Designing a nanobody against a Parapedobacter receiver domain

How does a binder grip a surface where oily side chains lie among charged and polar ones? Burying the oily groups pays, but each polar group stripped of water needs a new partner. That is the problem on our target, a response regulator receiver domain-containing protein from Parapedobacter.

Target sequence: MNILIIEDEQLAVYMVSQQLRRLKPNAQIIGIKDSVASSVEWLTEHAAAPDLIIMDIGLADGQSFDIFDQTSVKCPVIFLTSHEEYALKAFALKNSLGYLLKPVKKEELEAALAKFDHMMEFFKYRQDVIV

Starting nanobody: QVQLVESGGGLVQAGGSLRLSCVVSGSISSYYSMGWYRQAPGKQRELVAAISSRGSTSYVDSVKGRFTISKDNAKKTVYLQMNSLKPEDTADYFCNLILTSGLVKWVWGQGTQVTVSS

The predicted pose of the binder on its target:
Amino acid sequence: MNILIIEDEQLAVYMVSQQLRRLKPNAQIIGIKDSVASSVEWLTEHAAAPDLIIMDIGLADGQSFDIFDQTSVKCPVIFLTSHEEYALKAFALKNSLGYLLKPVKKEELEAALAKFDHMMEFFKYRQDVIV
Amino acid sequence: QVQLVESGGGLVQAGGSLRLSCVVSGSISSYYSMGWYRQAPGKQRELVAAISSRGSTSYVDSVKGRFTISKDNAKKTVYLQMNSLKPEDTADYFCNLILTSGLVKWVWGQGTQVTVSS
């Protein structure tokens, strides 16, 4: 499982990376971006590479919602943010899998990852039926 | 290839100070941050402090006000100034670099031991 992290707070990146290593030891963090602009550039070049994006809302150059307007996001997104007020906007995105408040709690991240796993098992089941 | 070499560890009495250094060898491309981790015997490795490529600093609560991370871009070196050391700060300290010039790469140093006696 390949994970892109979009976050401009270094402590948040280190903390979520540590929890991901414990919860998903076979997952790889394949990108870490700290701005809308760098995220758009990376996703334009690597659109199919991530299976999951962990994304803060507040970035140095704007809100991460702007990424969806500037490039293709083809995988589920878990929002990890200190902002409570954007939950309805995040929920409106079809890619949104979860909305977690900082500091990230292991149990909340585990629950969001369980939603991802259930979604992937559902797609696997559908493909087996269609053959 | 990028390599990290730590130095500055040792034995110090409680309340004392140490300065750790991490020298980066090789070419540095785009990177996210450099950081210091520590690992005490029988415990998991934990983040201590981080400094972004743009110079922003972050600390875990247990070291805030006592530890200072800094960098010297000309010397390709990151420092950890550790003041008011406590016995619970005893650990191996590891430097880390997160390269981001494509797919991410985590680079680790070999570590330097810090022992704080009571």
């Amino acid at each position: 499982m390949n994970i892109l992290i979009i976050e401009d707070e270094q402590l948040a990146v280190y903390m979520v990376s540590q929890q991901l290593r414990r919860l998903k030891p076979n997952a790889q963090i394949i990108g870490i971006k700290d701005s809308v602009a760098s995220s758009v550039e990376w996703l334009t070049e690597h659109a199919a590479a991530p299976d999951l994006i962990i994304m803060d809302i507040g970035l140095a150059d704007g809100q991460s919602f702007d990424i969806f307007d500037q490039t293709s996001v083809k995988c589920p997104v878990i929002f990890l943010t200190s902002h409570e007020e954007y939950a309805l906007k995040a929920f409106a995105l079809k890619n949104s899998l979860g909305y977690l408040l900082k500091p990230v709690k292991k149990e909340e991240l585990e629950a969001a990852l369980a939603k991802f796993d259930h979604m992937m098992e559902f797609f696997k089941y559908r493909q087996d039926v269609i053959v | 290839q990028v390599q990290l070499v730590e130095s500055g560890g040792g034995l110090v009495q409680a309340g004392g100070s140490l300065r750790l250094s991490c020298v980066v060898s090789g070419s540095i491309s785009s990177y996210y941050s450099m950081g210091w981790y520590r690992q005490a015997p029988g415990k998991q490795r934990e983040l201590v402090a981080a400094i972004s490529s743009r110079g922003s600093t972050s600390y875990v609560d247990s070291v805030k006000g006592r530890f200072t991370i800094s960098k010297d871009n000309a010397k390709k070196t990151v420092y950890l100034q550790m003041n008011s050391l406590k016995p619970e700060d005893t650990a191996d300290y590891f430097c880390n670099l997160i390269l981001t010039s494509g797919l991410v790469k985590w680079v680790w140093g070999q570590g330097t031991q810090v022992t704080v006696s009571s």

Nobody has measured binding here; every structure and outcome is a computed prediction. Residues are numbered sequentially along each chain, not by an antibody scheme.

At the start, the binder's CDR1 and CDR2 loops gather around target Gln10 and Asp34, its framework covers target Leu11 and Tyr14, and CDR3 reaches target Ile29 through Ile32. Each design mutates the template, meaning the best sequence so far.

1. How would S33F, in CDR1, change the interaction with the target? Prediction: It would weaken it. Binder Ser33 rests against target Gln10, and with phenylalanine there, no reliable binding arrangement emerges. The ring may be too large for the space that serine occupies. The starting sequence remains the template.

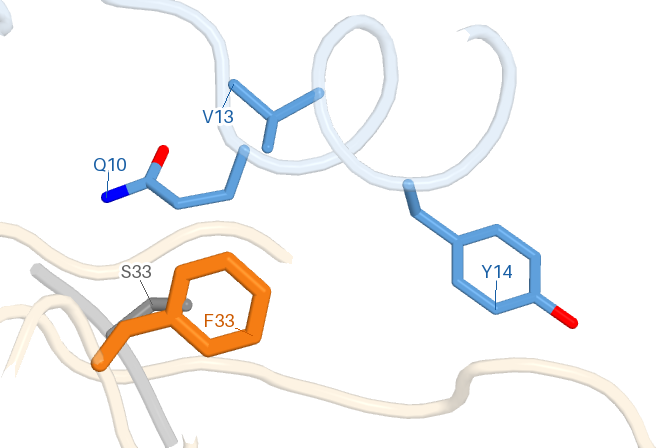
S33F near target Gln10, Val13 and Tyr14, with the old side chain gray, the new one orange and target residues blue. The close-ups each come from a single predicted structure, whose polar contacts are dashed; the text follows the consensus of the predictions, so the two can differ.

2. In which direction do Y32L and S52N shift affinity? Prediction: Downward; affinity likely drops. Binder Tyr32, in CDR1, hydrogen-bonds to the backbone of target Glu7 and nestles among Gln10, Val13, Ile32 and Asp34. Binder Ser52, in CDR2, only grazes target Gln10. The mutant cannot be placed with confidence. Losing tyrosine's ring and hydroxyl is a plausible cause, but we cannot separate the two mutations, and neither is kept.

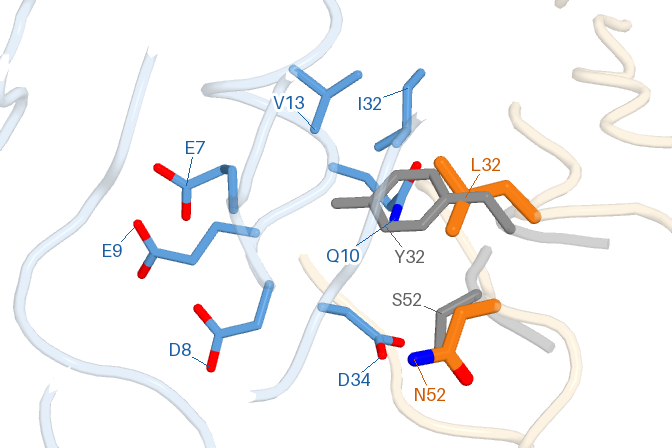
Y32L and S52N, with target residues including Glu7, Gln10, Val13, Ile32 and Asp34.

3. Gain, loss or no change from M34L with V104A? Prediction: A large gain. Binder position 34, in CDR1, makes no lasting target contact before or after. In CDR3, Ala104 keeps valine's contacts with target Ile29, Gly31 and Ile32 and adds a backbone-to-backbone hydrogen bond with Ile30. Perhaps the smaller side chain lets the main chains approach, although Leu34 could also contribute indirectly. Both mutations enter the template.

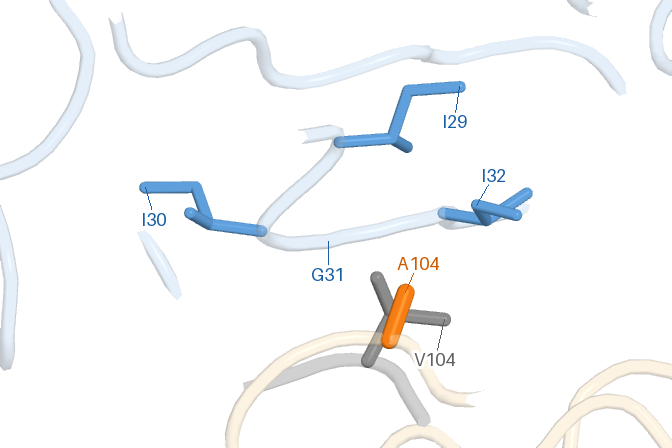
V104A beside target Ile29, Ile30, Gly31 and Ile32.

4. What does W106I do to the binder's affinity? Prediction: Lowers it sharply. Binder Trp106, in CDR3, touches target Tyr14 and Ser17 in the starting complex but lies against Ile32 in this template. With isoleucine, no convincing complex forms, suggesting that a smaller oily group cannot stand in for the broad indole ring. Trp106 stays.

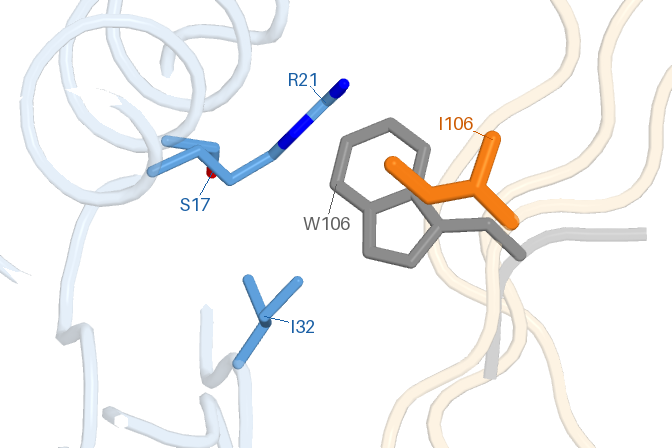
W106I with target Ser17, Arg21 and Ile32.

5. How would L103Y, in CDR3, change the interaction? Prediction: It would strengthen it. Binder Leu103 touches only target Ile30, whereas tyrosine also reaches Trp42, His46 and Ala49 on a helix. The backbone of binder Gly102 gains a hydrogen bond to target Trp42 as well. The longer aromatic side chain appears to span a patch that leucine leaves uncovered. Tyr103 joins the template.

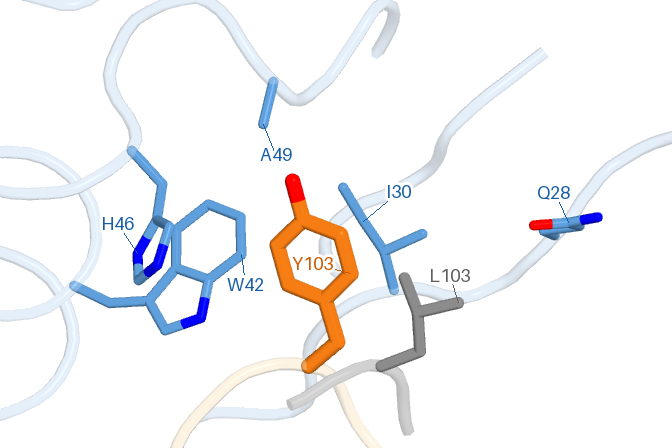
L103Y among target Gln28, Ile30, Trp42, His46 and Ala49.

6. Which way does Y103R move affinity? Prediction: Steeply downward. Arginine still touches target Ile30 and hydrogen-bonds to Gln28, but abandons Trp42, His46 and Ala49. New backbone hydrogen bonds appear elsewhere, while binder Tyr32, Ile98 and Thr100 lose their respective contacts with target Asp34, Ile32 and Lys33. Length alone seems insufficient, with this patch suiting a ring better than a flexible, charged chain. We keep Tyr103.

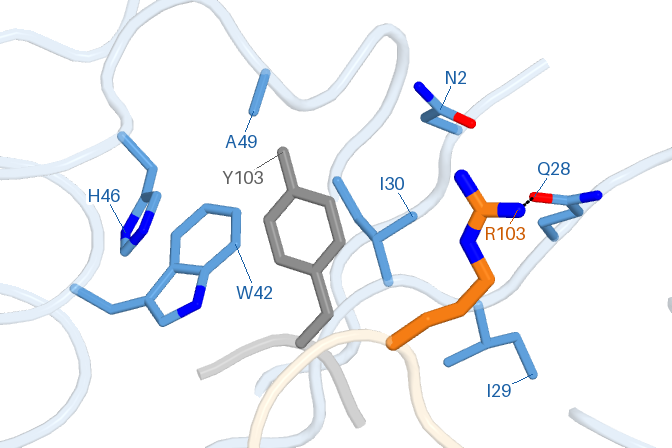
Y103R with target residues including Gln28, Ile30, Trp42, His46 and Ala49.

7. Is R54I, in CDR2, a gain, a loss or neither? Prediction: A large loss. Binder Arg54 forms a salt bridge with target Asp34, while isoleucine finds no steady partner. This mutation comes alone, so the charge pair is the natural explanation: a short hydrocarbon has little to offer a carboxylate. The template retains Arg54.

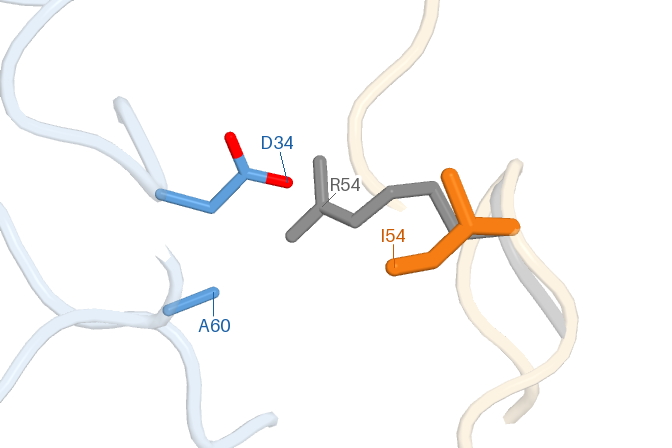
R54I with target Asp34 and Ala60.

8. What do Y32N and G102L together do to affinity? Prediction: They lower it greatly. In the template, Tyr32 reaches the backbone of target Glu7, and the backbone of Gly102, in CDR3, bonds to target Trp42. The mutant has no dependable placement. Asparagine may be too short to replace tyrosine, leucine may crowd the loop, or both. Neither carries forward.

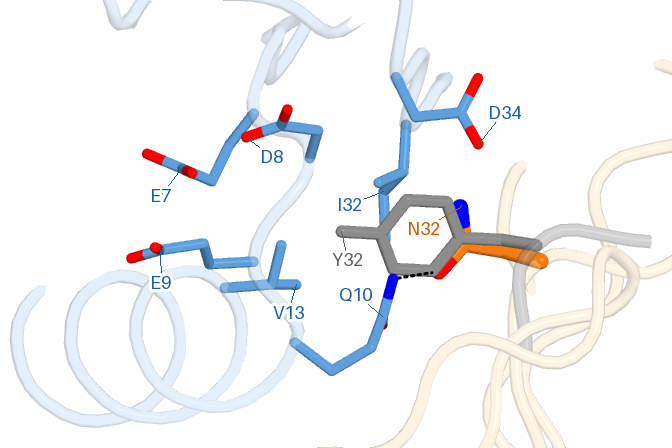
Y32N with target residues including Glu7, Gln10, Val13 and Asp34.

9. How would Y32N paired with G102D change the interaction? Prediction: It would weaken it severely. The same contacts with target Glu7 and Trp42 are at stake, and again the binding geometry is unresolved. Aspartate adds charge and restricts the backbone more than glycine does, but because designs 8 and 9 share Y32N, we cannot assign blame to position 102. The template stands.

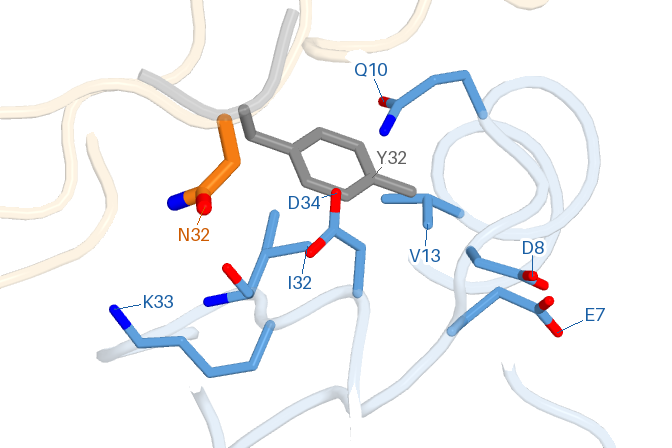
Y32N with target residues including Glu7, Ile32, Lys33 and Asp34.

10. In which direction do S58Q and T100W shift affinity? Prediction: Far downward. Binder Ser58, in CDR2, hydrogen-bonds to target Gln10, and the backbone of binder Thr100, in CDR3, bonds to target Lys33. Enlarging both leaves no trustworthy complex to inspect. Added bulk could disturb either polar contact, and both mutations are set aside.

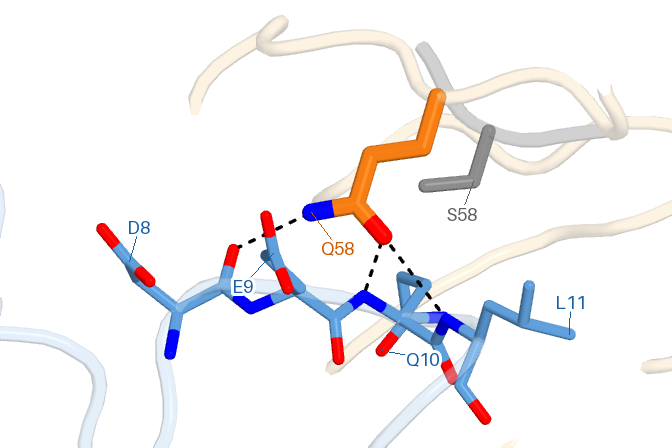
S58Q near target Asp8, Glu9, Gln10 and Leu11.

11. Gain, loss or no change from W106V? Prediction: A large loss. In the current template, Trp106 leans on target Ile29 and Ile32. Valine holds no consistent contact, and the binder shifts on the target. As with isoleucine in design 4, a compact branched side chain seems unable to cover the same ground. Tryptophan remains.

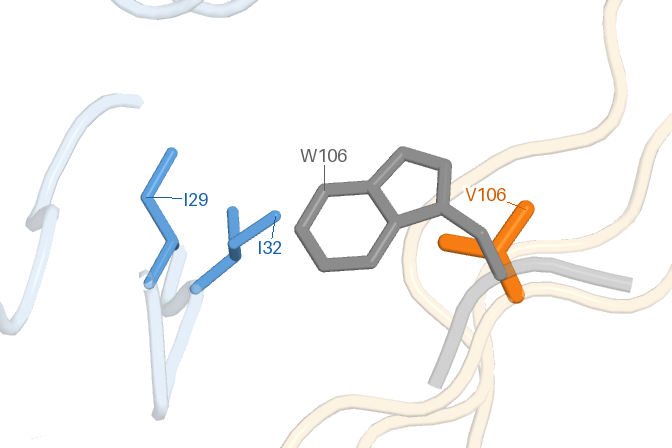
W106V beside target Ile29 and Ile32.

12. What happens to affinity with Y32L and G102I? Prediction: It falls a long way. Leucine cannot make binder Tyr32's hydrogen bond to target Glu7, and isoleucine may strain the loop where binder Gly102 meets target Trp42. With no credible arrangement for the mutant, both ideas remain inferences. The template is unchanged.

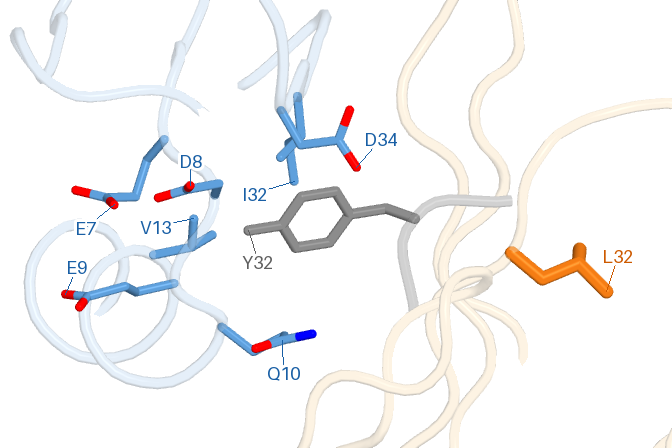
Y32L, laid onto the template's pose, with target residues including Glu7, Gln10, Val13 and Ile32.

13. How would S52T with Y103R change the interaction? Prediction: It would weaken it greatly. Binder Ser52 merely brushes target Gln10, while binder Tyr103 covers target Ile30, Trp42, His46 and Ala49. The mutant's contacts cannot be read reliably. Design 6 suggests that Y103R alone could account for the drop, and Thr52 evidently does not rescue it. We keep neither.

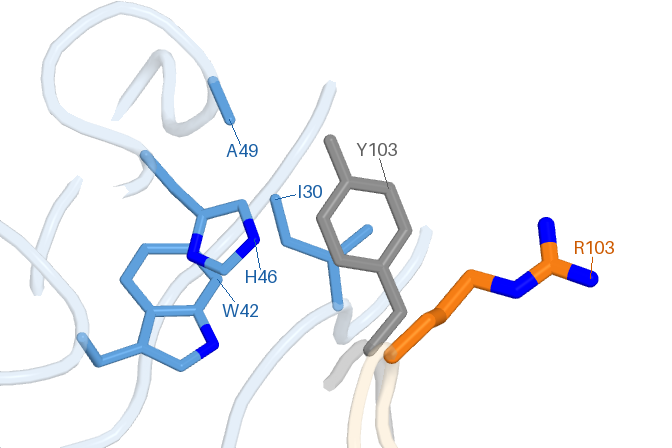
Y103R, laid onto the template's pose, with target Ile30, Trp42, His46 and Ala49.

14. Which way does S58Y move affinity? Prediction: Sharply downward. Binder Ser58 hydrogen-bonds to target Gln10, and the tyrosine version finds no well-defined fit. Both residues carry a hydroxyl, but tyrosine holds it much farther from the backbone on a rigid ring, which probably overshoots or crowds the partner. Ser58 stays.

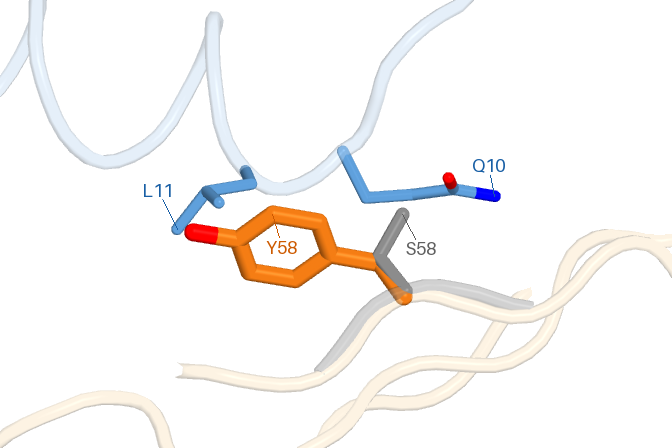
S58Y, laid onto the template's pose, near target Gln10 and Leu11.

15. Gain, loss or no change from S52K and Y59W, both in CDR2? Prediction: A large loss. Where serine hardly meets target Gln10, lysine lies against it, hydrogen-bonds to the Asp8 backbone and forms a salt bridge with Asp34. Binder Tyr59 skims target Leu11, and tryptophan makes no stable contact. Elsewhere, binder Ala104 gains contacts with target Ile29 and Ile32, but binder Leu47 and Ile98 lose their packing against target Tyr14 and Ile32, and binder Thr100 loses its bond to target Lys33. This mixed exchange does not clearly explain so large a drop. Neither mutation is adopted.

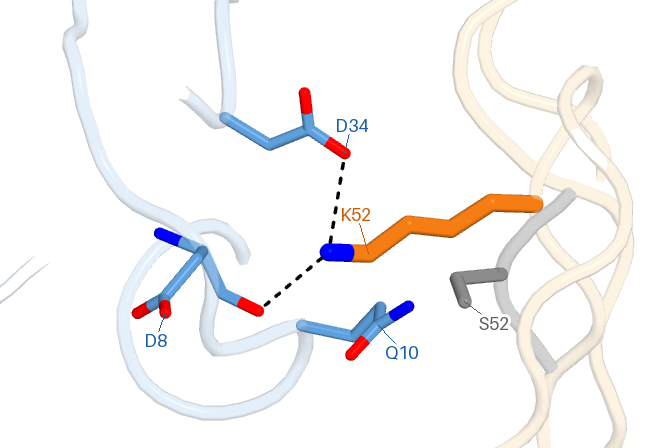
S52K with target Asp8, Gln10 and Asp34.

16. What does W106F do to the binder's affinity? Prediction: Lowers it greatly. Binder Trp106 covers target Ile29 and Ile32, and with phenylalanine the complex is too uncertain to interpret. Together with isoleucine and valine, this suggests that neither oiliness nor aromaticity suffices, and that the indole's size or shape matters. The template keeps Trp106.

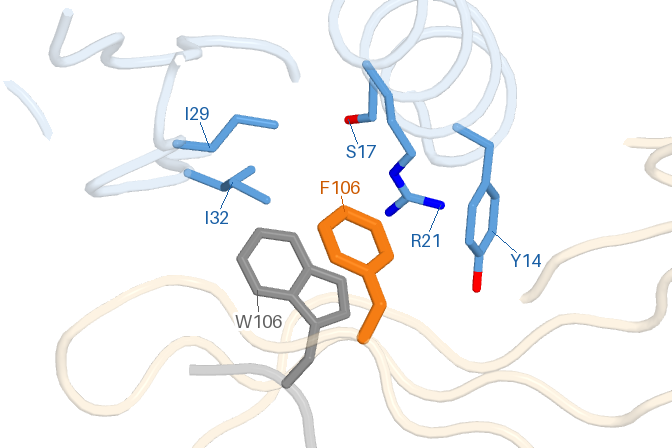
W106F with target Tyr14, Ser17, Arg21, Ile29 and Ile32.

The best overall is design 5, carrying M34L, L103Y and V104A. It is predicted to bind far better than the start, with moderate confidence in its modelled interface.

Final nanobody: QVQLVESGGGLVQAGGSLRLSCVVSGSISSYYSLGWYRQAPGKQRELVAAISSRGSTSYVDSVKGRFTISKDNAKKTVYLQMNSLKPEDTADYFCNLILTSGYAKWVWGQGTQVTVSS

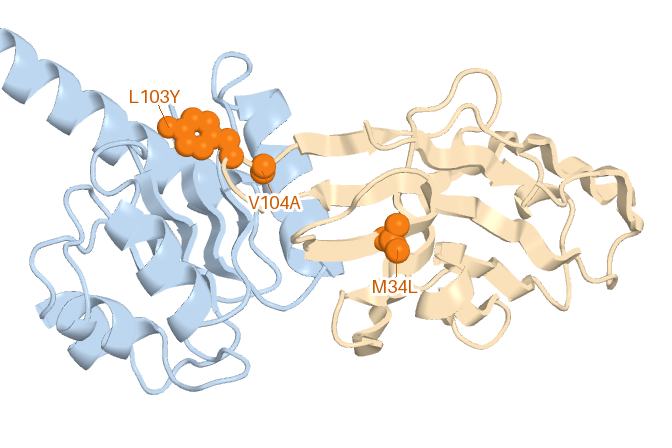
The final complex, with the target pale blue, the binder pale orange and side chains that differ from the start as orange spheres.

So what does this target want? In the binder's CDR3, the predictions favor tyrosine at 103 to span target Ile30, Trp42, His46 and Ala49, and tryptophan at 106 against target Ile29 and Ile32. They also favor a small Ala104, whose backbone pairs with target Ile30, although its benefit is seen only alongside binder Leu34.

In CDR2, they favor a positive Arg54 facing target Asp34 and a small, polar Ser58 at target Gln10. Binder Tyr32 looks worth preserving for its ring and its bond to target Glu7, though it is never mutated alone. Framework Tyr37 and Leu47 cover target Tyr14 but remain untested.

The predictions argue against shrinking binder Trp106, putting arginine at 103, removing the charge at 54, or placing bulky rings at 33 or 58. They also counsel caution over new polar contacts that come at the expense of existing ones.